Student: A phenylalanine lies among the strand residues at this site on the ligand-binding domain of a Thermococcus AsnC/Lrp transcription regulator. How does a helical minibinder meet it?

Target: MKVILFISVLEEKVSEIEEQLWKRGLIEEIHQIRGDPNIVAVVNVEDEGSLRDFTLEISRMKCVYSVRIYPVAEYHTKEEPKEYWNSRQQIWVY

Starting binder: SERGRRERMARRANRIVYEYLQRMDPSEPIAQDFLGALRGFQAAFRRAEAAEGESEEARRRAAQEVNDAFKFFLVIAKVYGYVLEARQ

Computed backbone of the complex, before any changes:
């Protein structure tokens, strides 16, 4: 199963934590970014048990203070009307 | 120019946002992270506009903030795109 992790680490330890994460062999891609979170990882795990074990391991690493977990294949459908977002057609970015 | 460069970033961000809004469920935490990243980029963009009449140092700082916020936005958009694709 493919999962996205948003990881928050003390800035001075980001490269060290990234190196430790790569050693686990579960990482498909990893990004260092400036902000909070400051690591974004895409990981492949076999099942929910493996996911739990991996995320617990990360959360216990020294200097890791937050892990947010987003399963890619989540099948919950919302009934919210699309018209709400269509009425906000003007998205300004400049 | 720096203005031209940040305007190209904004046009790219706008195309991504229009595409994703078609499929977005705004109650989802990852959707809120995406919208937060967009707002961070917009704020940095506005500060860079305001800095155009300021010192060179102020302009450099604002340009770096735009670059950092845009990179953040692109990373979040990429991973949110995986979630959106999985639902089709």
């Amino acid at each position: 199963m493919k999962v996205i992790l948003f990881i928050s680490v003390l800035e001075e330890k980001v490269s060290e934590i990234e190196e430790q994460l790569w050693k686990r062999g579960l990482i498909e891609e990893i990004h260092q970014i400036r902000g909070d979170p400051n690591i974004v990882a895409v990981v492949n795990v076999e099942d929910e048990g493996s996911l739990r074990d991996f995320t617990l391991e990360i959360s216990r690493m020294k200097c890791v203070y937050s892990v947010r977990i987003y399963p890619v294949a989540e099948y919950h459908t919302k009934e919210e009307p699309k018209e709400y977002w269509n009425s906000r057609q003007q998205i300004w970015v400049y | 120019s720096e203005r031209g460069r940040r305007e190209r970033m904004a046009r790219r961000a706008n195309r991504i946002v229009y595409e994703y809004l078609q499929r977005m469920d705004p109650s989802e935490p990852i959707a809120q992270d995406f919208l937060g990243a967009l707002r961070g980029f917009q704020a940095a963009f506005r500060r860079a506009e305001a800095a155009e009449g300021e010192s060179e140092e102020a302009r450099r700082r604002a340009a770096q903030e735009v670059n950092d916020a845009f990179k953040f936005f692109l990373v979040i958009a990429k991973v949110y795109g995986y979630v959106l694709e999985a639902r089709q």

Tutor: All structures and binding effects here are computed, not measured. The binder's third helix lies across that residue, Phe6, and the target's Ile4, Ile33 and Val40. From the second helix, Asp33 forms a salt bridge with target Arg68 and a hydrogen bond with target Tyr70.

Student: Following Val79Tyr + Tyr82Phe, how does the binder compare with the start?

Tutor: It is predicted to bind far worse, with no reliable placement. In the third helix, Val79 fits against target Ile4, Phe6 and Val40, while Tyr82 hydrogen-bonds to target Glu29. Crowding at 79 or the missing hydroxyl at 82 could be responsible.

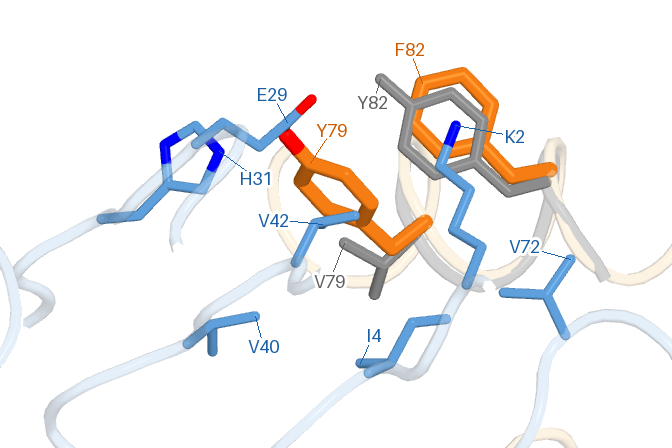
Val79Tyr + Tyr82Phe is overlaid on the earlier pose, with old side chains gray, new ones orange, and target residues, including Ile4, Glu29 and Val40, blue. In every panel, a dashed line is a polar contact in that particular model; the text goes by what most predictions agree on, which may be fewer bonds.

Student: Would Phe45Val + Ile76Tyr + Val79Phe be worth ordering?

Tutor: Predicted binding drops sharply, and no dependable pose emerges. Ile76 and Val79 both rest on target Phe6, where larger rings may not fit. Shrinking the second helix's Phe45 may also cost contact with target Trp92 and Tyr94.

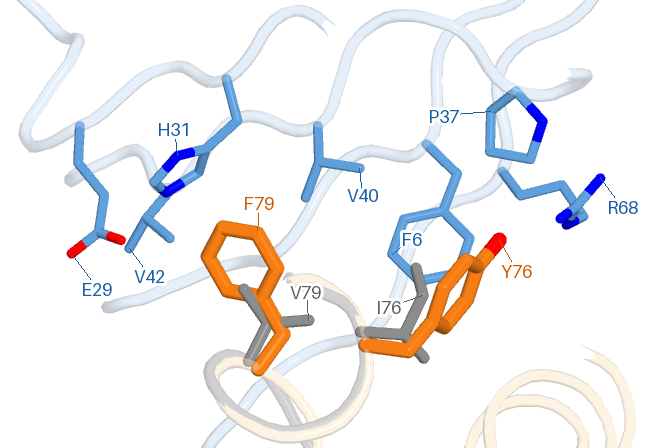
Val79Phe + Ile76Tyr is overlaid on the earlier pose near target Phe6 and Val40.

Student: How do you rate Ile30Leu + Gln42Arg + Tyr82Arg?

Tutor: It is expected to underperform badly, and its placement is uncertain. In the second helix, Ile30 touches target Tyr70 and Gln42 grazes target Trp92. Arginine at 82 replaces a ring lying against target Lys2 and Val42, plausibly poor company for a positive charge.

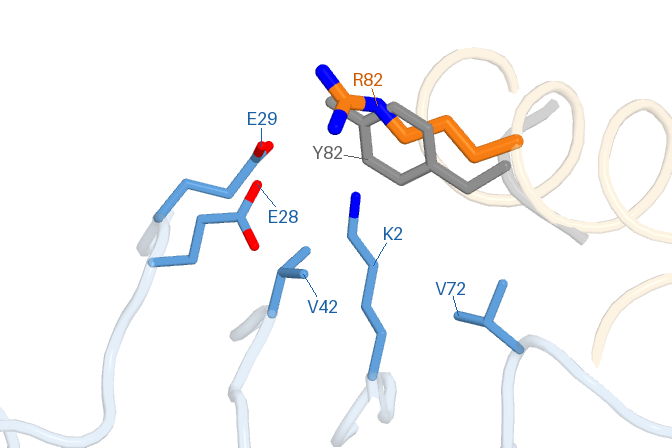
Tyr82Arg is overlaid on the earlier pose near target Lys2, Glu29 and Val42.

Student: How does Ile30Asn + Glu49His + Asp68Lys compare?

Tutor: Modelled binding is far worse, without a settled pose. The third helix's Asp68 pairs with target Arg34, which lysine could repel, and asparagine puts a polar group where isoleucine meets target Tyr70. Binder Glu49 has no lasting contact to lose.

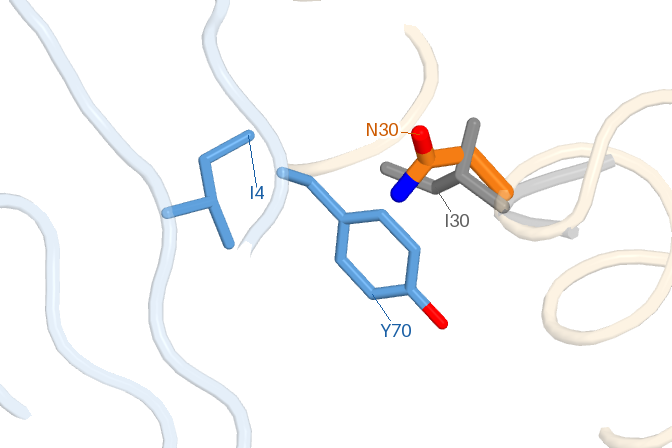
Ile30Asn is overlaid on the earlier pose near target Ile4 and Tyr70.

Student: Is Pro26Gly + Phe45Gln + Tyr82Phe better or worse?

Tutor: Much worse in the prediction, with no clear docking. Pro26, in a loop, leans on target Trp85, and glycine may loosen it. The trial also removes the binder's ring at 45 and hydroxyl at 82, so the causes are entangled.

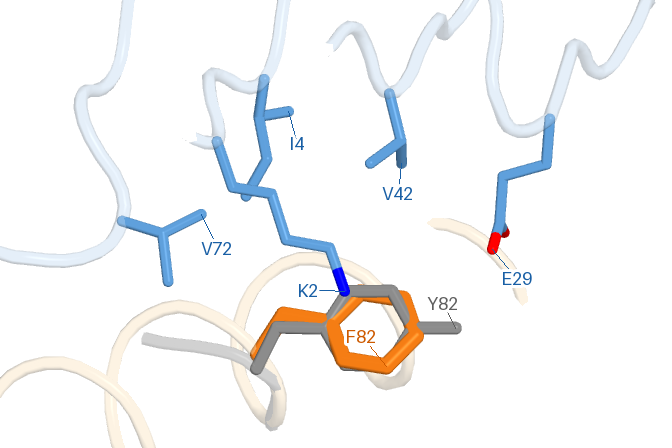
Tyr82Phe is overlaid on the earlier pose near target Glu29 and Val42.

Student: How does Tyr82Gln alone affect the binder?

Tutor: It is predicted to fall far behind, again lacking a reliable pose. Glutamine can hydrogen-bond, but apparently cannot replace a tyrosine that both bonds to target Glu29 and covers target Lys2 and Val42.

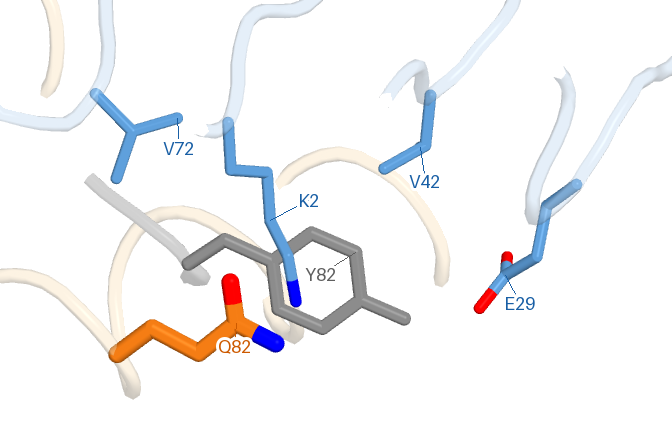
Tyr82Gln is shown with target Lys2, Glu29 and Val42.

Student: Following Ser27Leu, how does binding compare with the start?

Tutor: It is predicted to be far better, making this the best design so far. The loop serine grazes target Lys78, and leucine has no persistent partner, so direct contact doesn't explain it. Elsewhere, binder Asn14 gains a hydrogen bond to target Val93's backbone, while binder Tyr18 and Ile30 reach target Trp92 and Phe6, respectively. Perhaps the loop settles the helices differently.

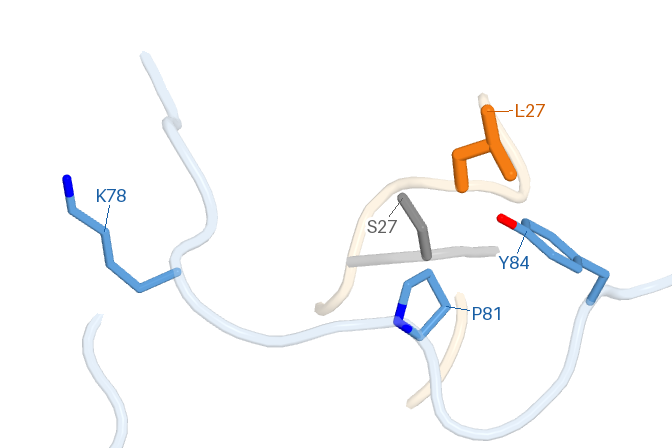
Ser27Leu is shown with target Lys78, Pro81 and Tyr84.

Student: Keeping Leu27, should I order Pro29Trp + Leu35Phe?

Tutor: Expected binding drops steeply, leaving no trustworthy pose. In the second helix, Pro29 meets target Tyr70 and Leu35 meets target Trp85. Either larger ring might disrupt that fit.

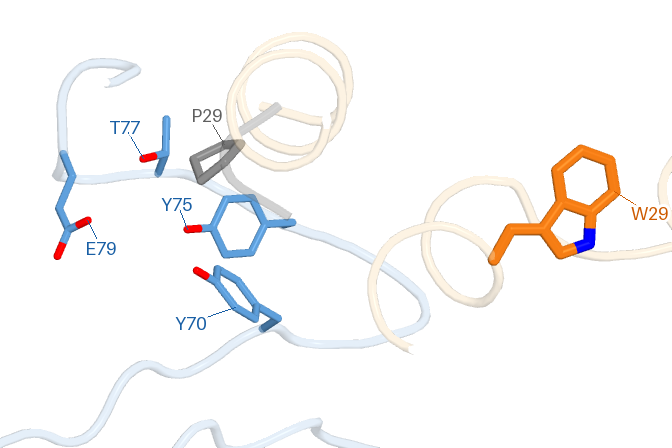
Pro29Trp is overlaid on the earlier pose near target Tyr70 and Tyr75.

Student: What is your assessment of Pro29Glu + Lys78Ser?

Tutor: It is predicted to underperform greatly, and it docks differently. The binder loses Pro29's contact with target Tyr70 and its own Lys78's salt bridge to target Glu29. Neither new residue finds a steady partner.

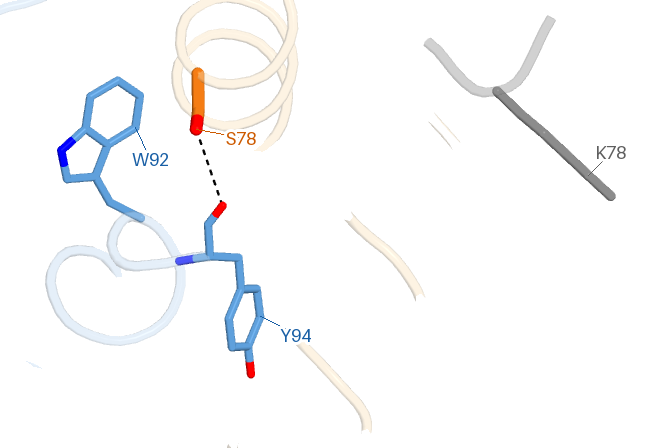
Lys78Ser is shown near target Trp92 and Tyr94, with the old binder overlaid on the new pose.

Student: How does Phe72Tyr compare with the best design so far?

Tutor: Computed binding is far worse. The third helix's Phe72 nestles against target Ile33 and the loop of Gly35, Asp36 and Pro37. Tyrosine keeps only Ile33, suggesting that its hydroxyl fits the loop poorly. Binder Tyr18 and Leu38 also lose hold of target Trp92 and Ile91.

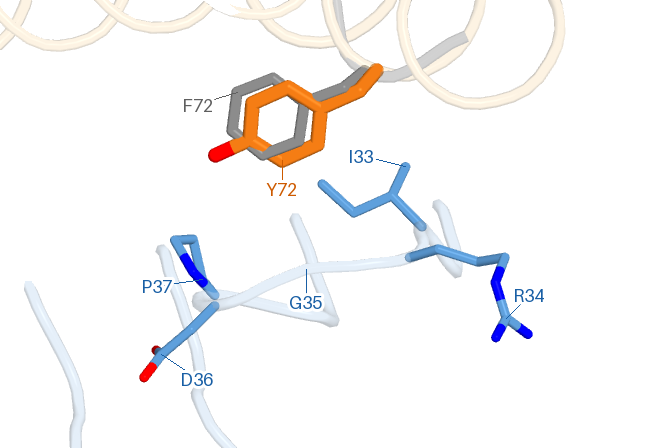
Phe72Tyr is shown with target Ile33 through Pro37.

Student: Does Phe72Arg + Val79Ala bind better or worse?

Tutor: Better; predicted binding improves, and both replacements carry forward. Arg72 touches target Ile33 and Gly35 and hydrogen-bonds to the backbone of target Arg34, Asp36 and Pro37. A flexible donor plausibly suits those carbonyls, though neither replacement is tested alone. Ala79 retains only target Ile4. Binder Lys71 gains a bond to target Gln32's backbone, while binder Asp68 loses its salt bridge.

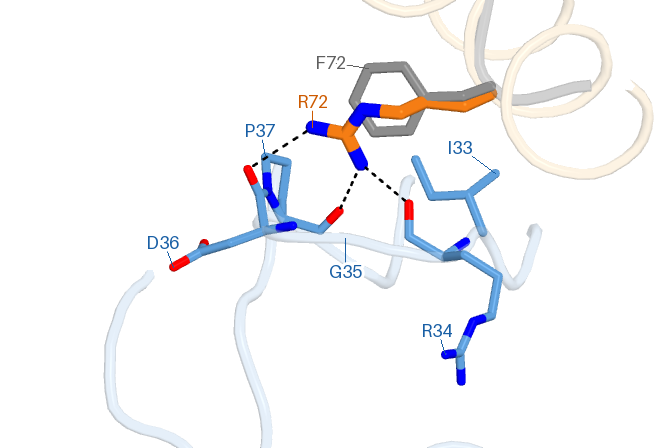
Phe72Arg is shown with target Ile33 through Pro37.

Student: What does Arg23Tyr do to that design?

Tutor: It is expected to match it, and isn't kept. The first helix's Arg23 only brushes target Lys82, and tyrosine makes no lasting contact, so little changes at the interface.

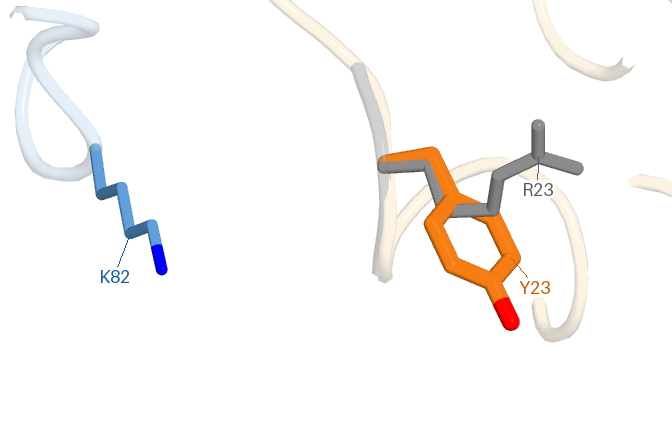
Arg23Tyr is shown with target Lys82.

Student: Following Glu7Trp, how does the binder compare?

Tutor: It is predicted to bind worse. Glu7, in the first helix, has no steady partner, whereas tryptophan reaches target Tyr94, and binder Ile30 regains target Phe6. These added contacts don't explain the decline.

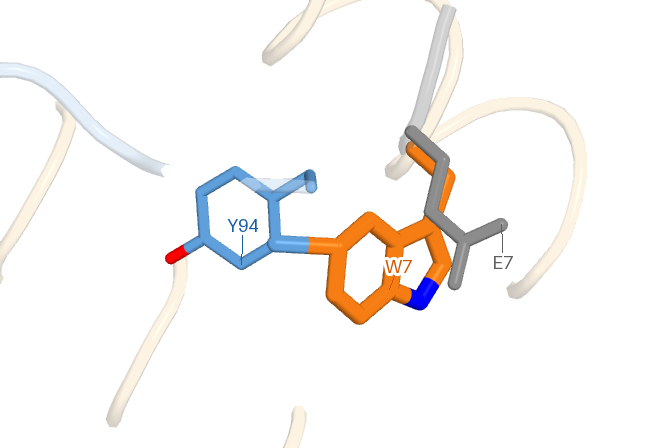
Glu7Trp is shown with target Tyr94.

Student: Would you order Leu21Phe + Leu38Tyr + Arg72Glu?

Tutor: Modelled binding drops heavily, and the pose shifts. Glu72 forms a salt bridge and backbone bond with target Arg34 but loses the bonds to target Asp36 and Pro37, plausibly because glutamate cannot donate to carbonyls. Binder position 21 also loses target Trp85 and Ile91, and position 38 its faint contacts, so the blame may be shared.

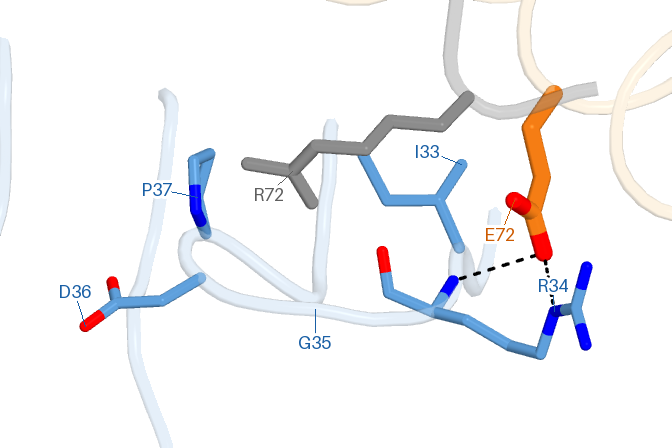
Arg72Glu is shown with target Ile33 through Pro37.

Student: How would you judge Lys71Gly + Val75Gln?

Tutor: It is expected to fare far worse, with no convincing placement. Glycine removes the side chain bonding to target Gln32 and may weaken the helix. Glutamine is longer and more polar than Val75, which tucks against target His31, Ile33 and Val40.

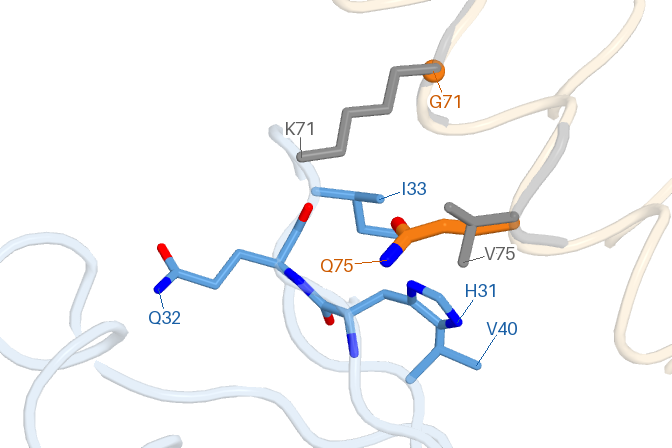
Lys71Gly + Val75Gln is overlaid on the earlier pose near target His31, Gln32, Ile33 and Val40.

Student: Where does Glu7Ser + Asn14Ile stand?

Tutor: Predicted binding is worse, with a shifted pose. Binder position 7 has no steady contact either way. The likelier cause is the first helix losing Asn14's hydrogen bond to target Val93, which isoleucine's side chain cannot make.

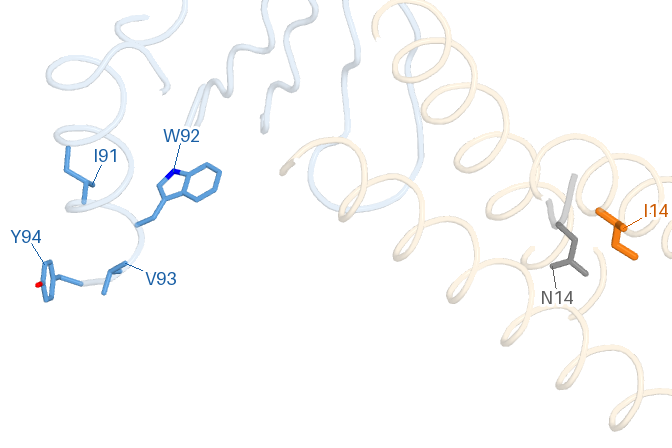
Asn14Ile is shown with target Ile91 through Tyr94.

Student: Is Asn14Tyr + Leu21Met + Ile30Trp better or worse?

Tutor: Far worse, as computed. Trp30 still touches target Tyr70, but the binder shifts and its Pro29 loses that ring. Binder positions 14 and 21 also let go of target Val93, Trp85 and Ile91.

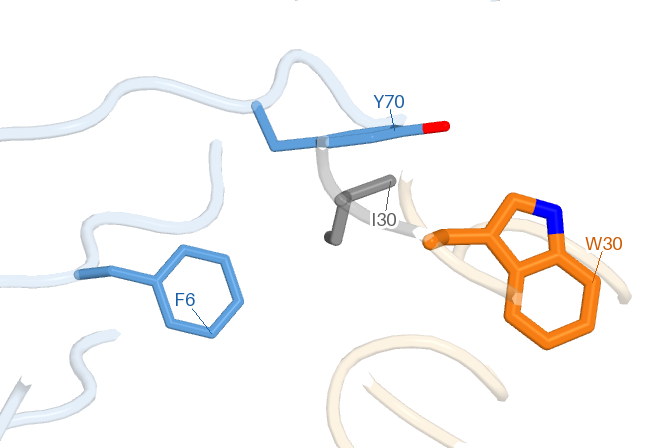
Ile30Trp is shown with target Phe6 and Tyr70.

Student: How does Ala10Glu + Phe45Leu + Ala79Val affect binding?

Tutor: It is predicted to outperform the best design so far, and all three are kept. Valine at 79 again spans target Ile4, Phe6 and Val40, plausibly filling space that alanine leaves. Binder position 10 loses target Val93, and 45 its light touch on target Tyr94, which binder Pro29 reaches as the pose shifts. No replacement can take sole credit.

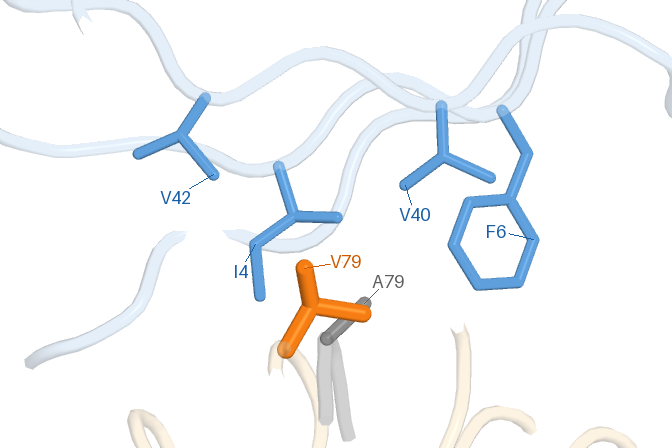
Ala79Val is shown with target Ile4, Phe6, Val40 and Val42.

Student: Following Ile30Leu + Val83Leu, how does it compare?

Tutor: It is predicted to bind comparably, so neither is kept. Leu30 holds target Tyr70 and adds target Phe6, but binder Pro29 loses Tyr70, perhaps an even trade. Position 83, in the third helix, only skims the target either way.

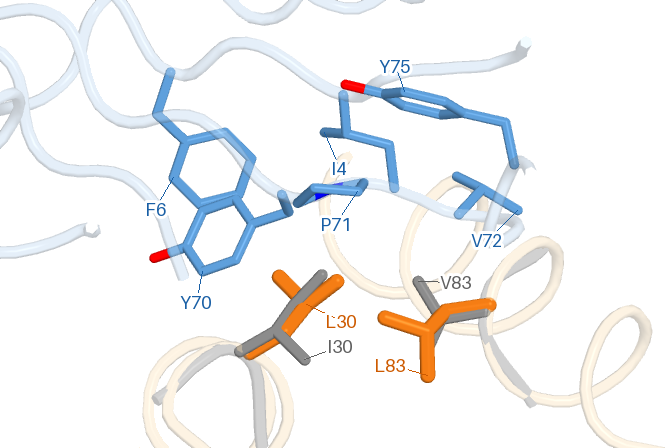
Ile30Leu + Val83Leu is shown with target Phe6, Tyr70, Pro71 and Val72.

Student: Which design is best overall?

Tutor: The one carrying Ala10Glu + Ser27Leu + Phe45Leu + Phe72Arg. It has a confidently modelled interface and is predicted to bind far better than the start.

Its sequence: SERGRRERMERRANRIVYEYLQRMDPLEPIAQDFLGALRGFQAALRRAEAAEGESEEARRRAAQEVNDAFKRFLVIAKVYGYVLEARQ

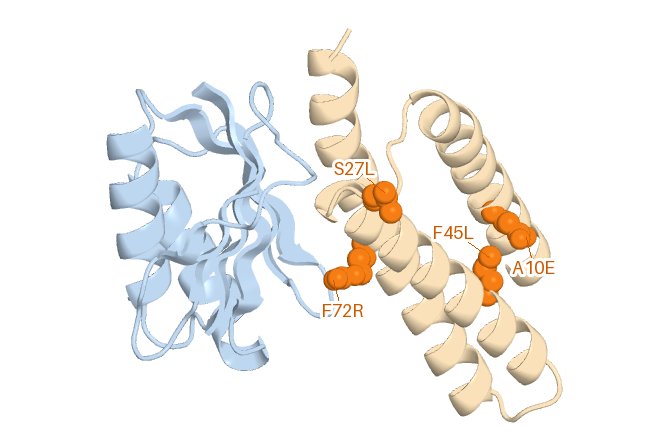
The whole complex shows the target in pale blue, the binder in pale orange, and side chains differing from the start as orange spheres.

Student: What does this target want from a binder?

Tutor: The predictions favor compact hydrophobic side chains along the third helix, with Val75, Ile76 and Val79 covering target Ile4, Phe6, Ile33 and Val40. Polar contacts flank them: binder Tyr82 and Lys78 engage target Glu29, while binder Lys71 and Arg72 donate hydrogen bonds to the target's backbone between Gln32 and Pro37. In the second helix, they favor Pro29 and Ile30 against target Tyr70, and Asp33 paired with target Arg68. Leucine at binder position 27 helps, apparently indirectly.

They argue against tyrosine at binder position 72, glutamine at 82 and tryptophan at 7. Less certainly, because these come with other replacements, they disfavor aromatic bulk at 29, 76 and 79, glutamate at 72 and glutamine at 75.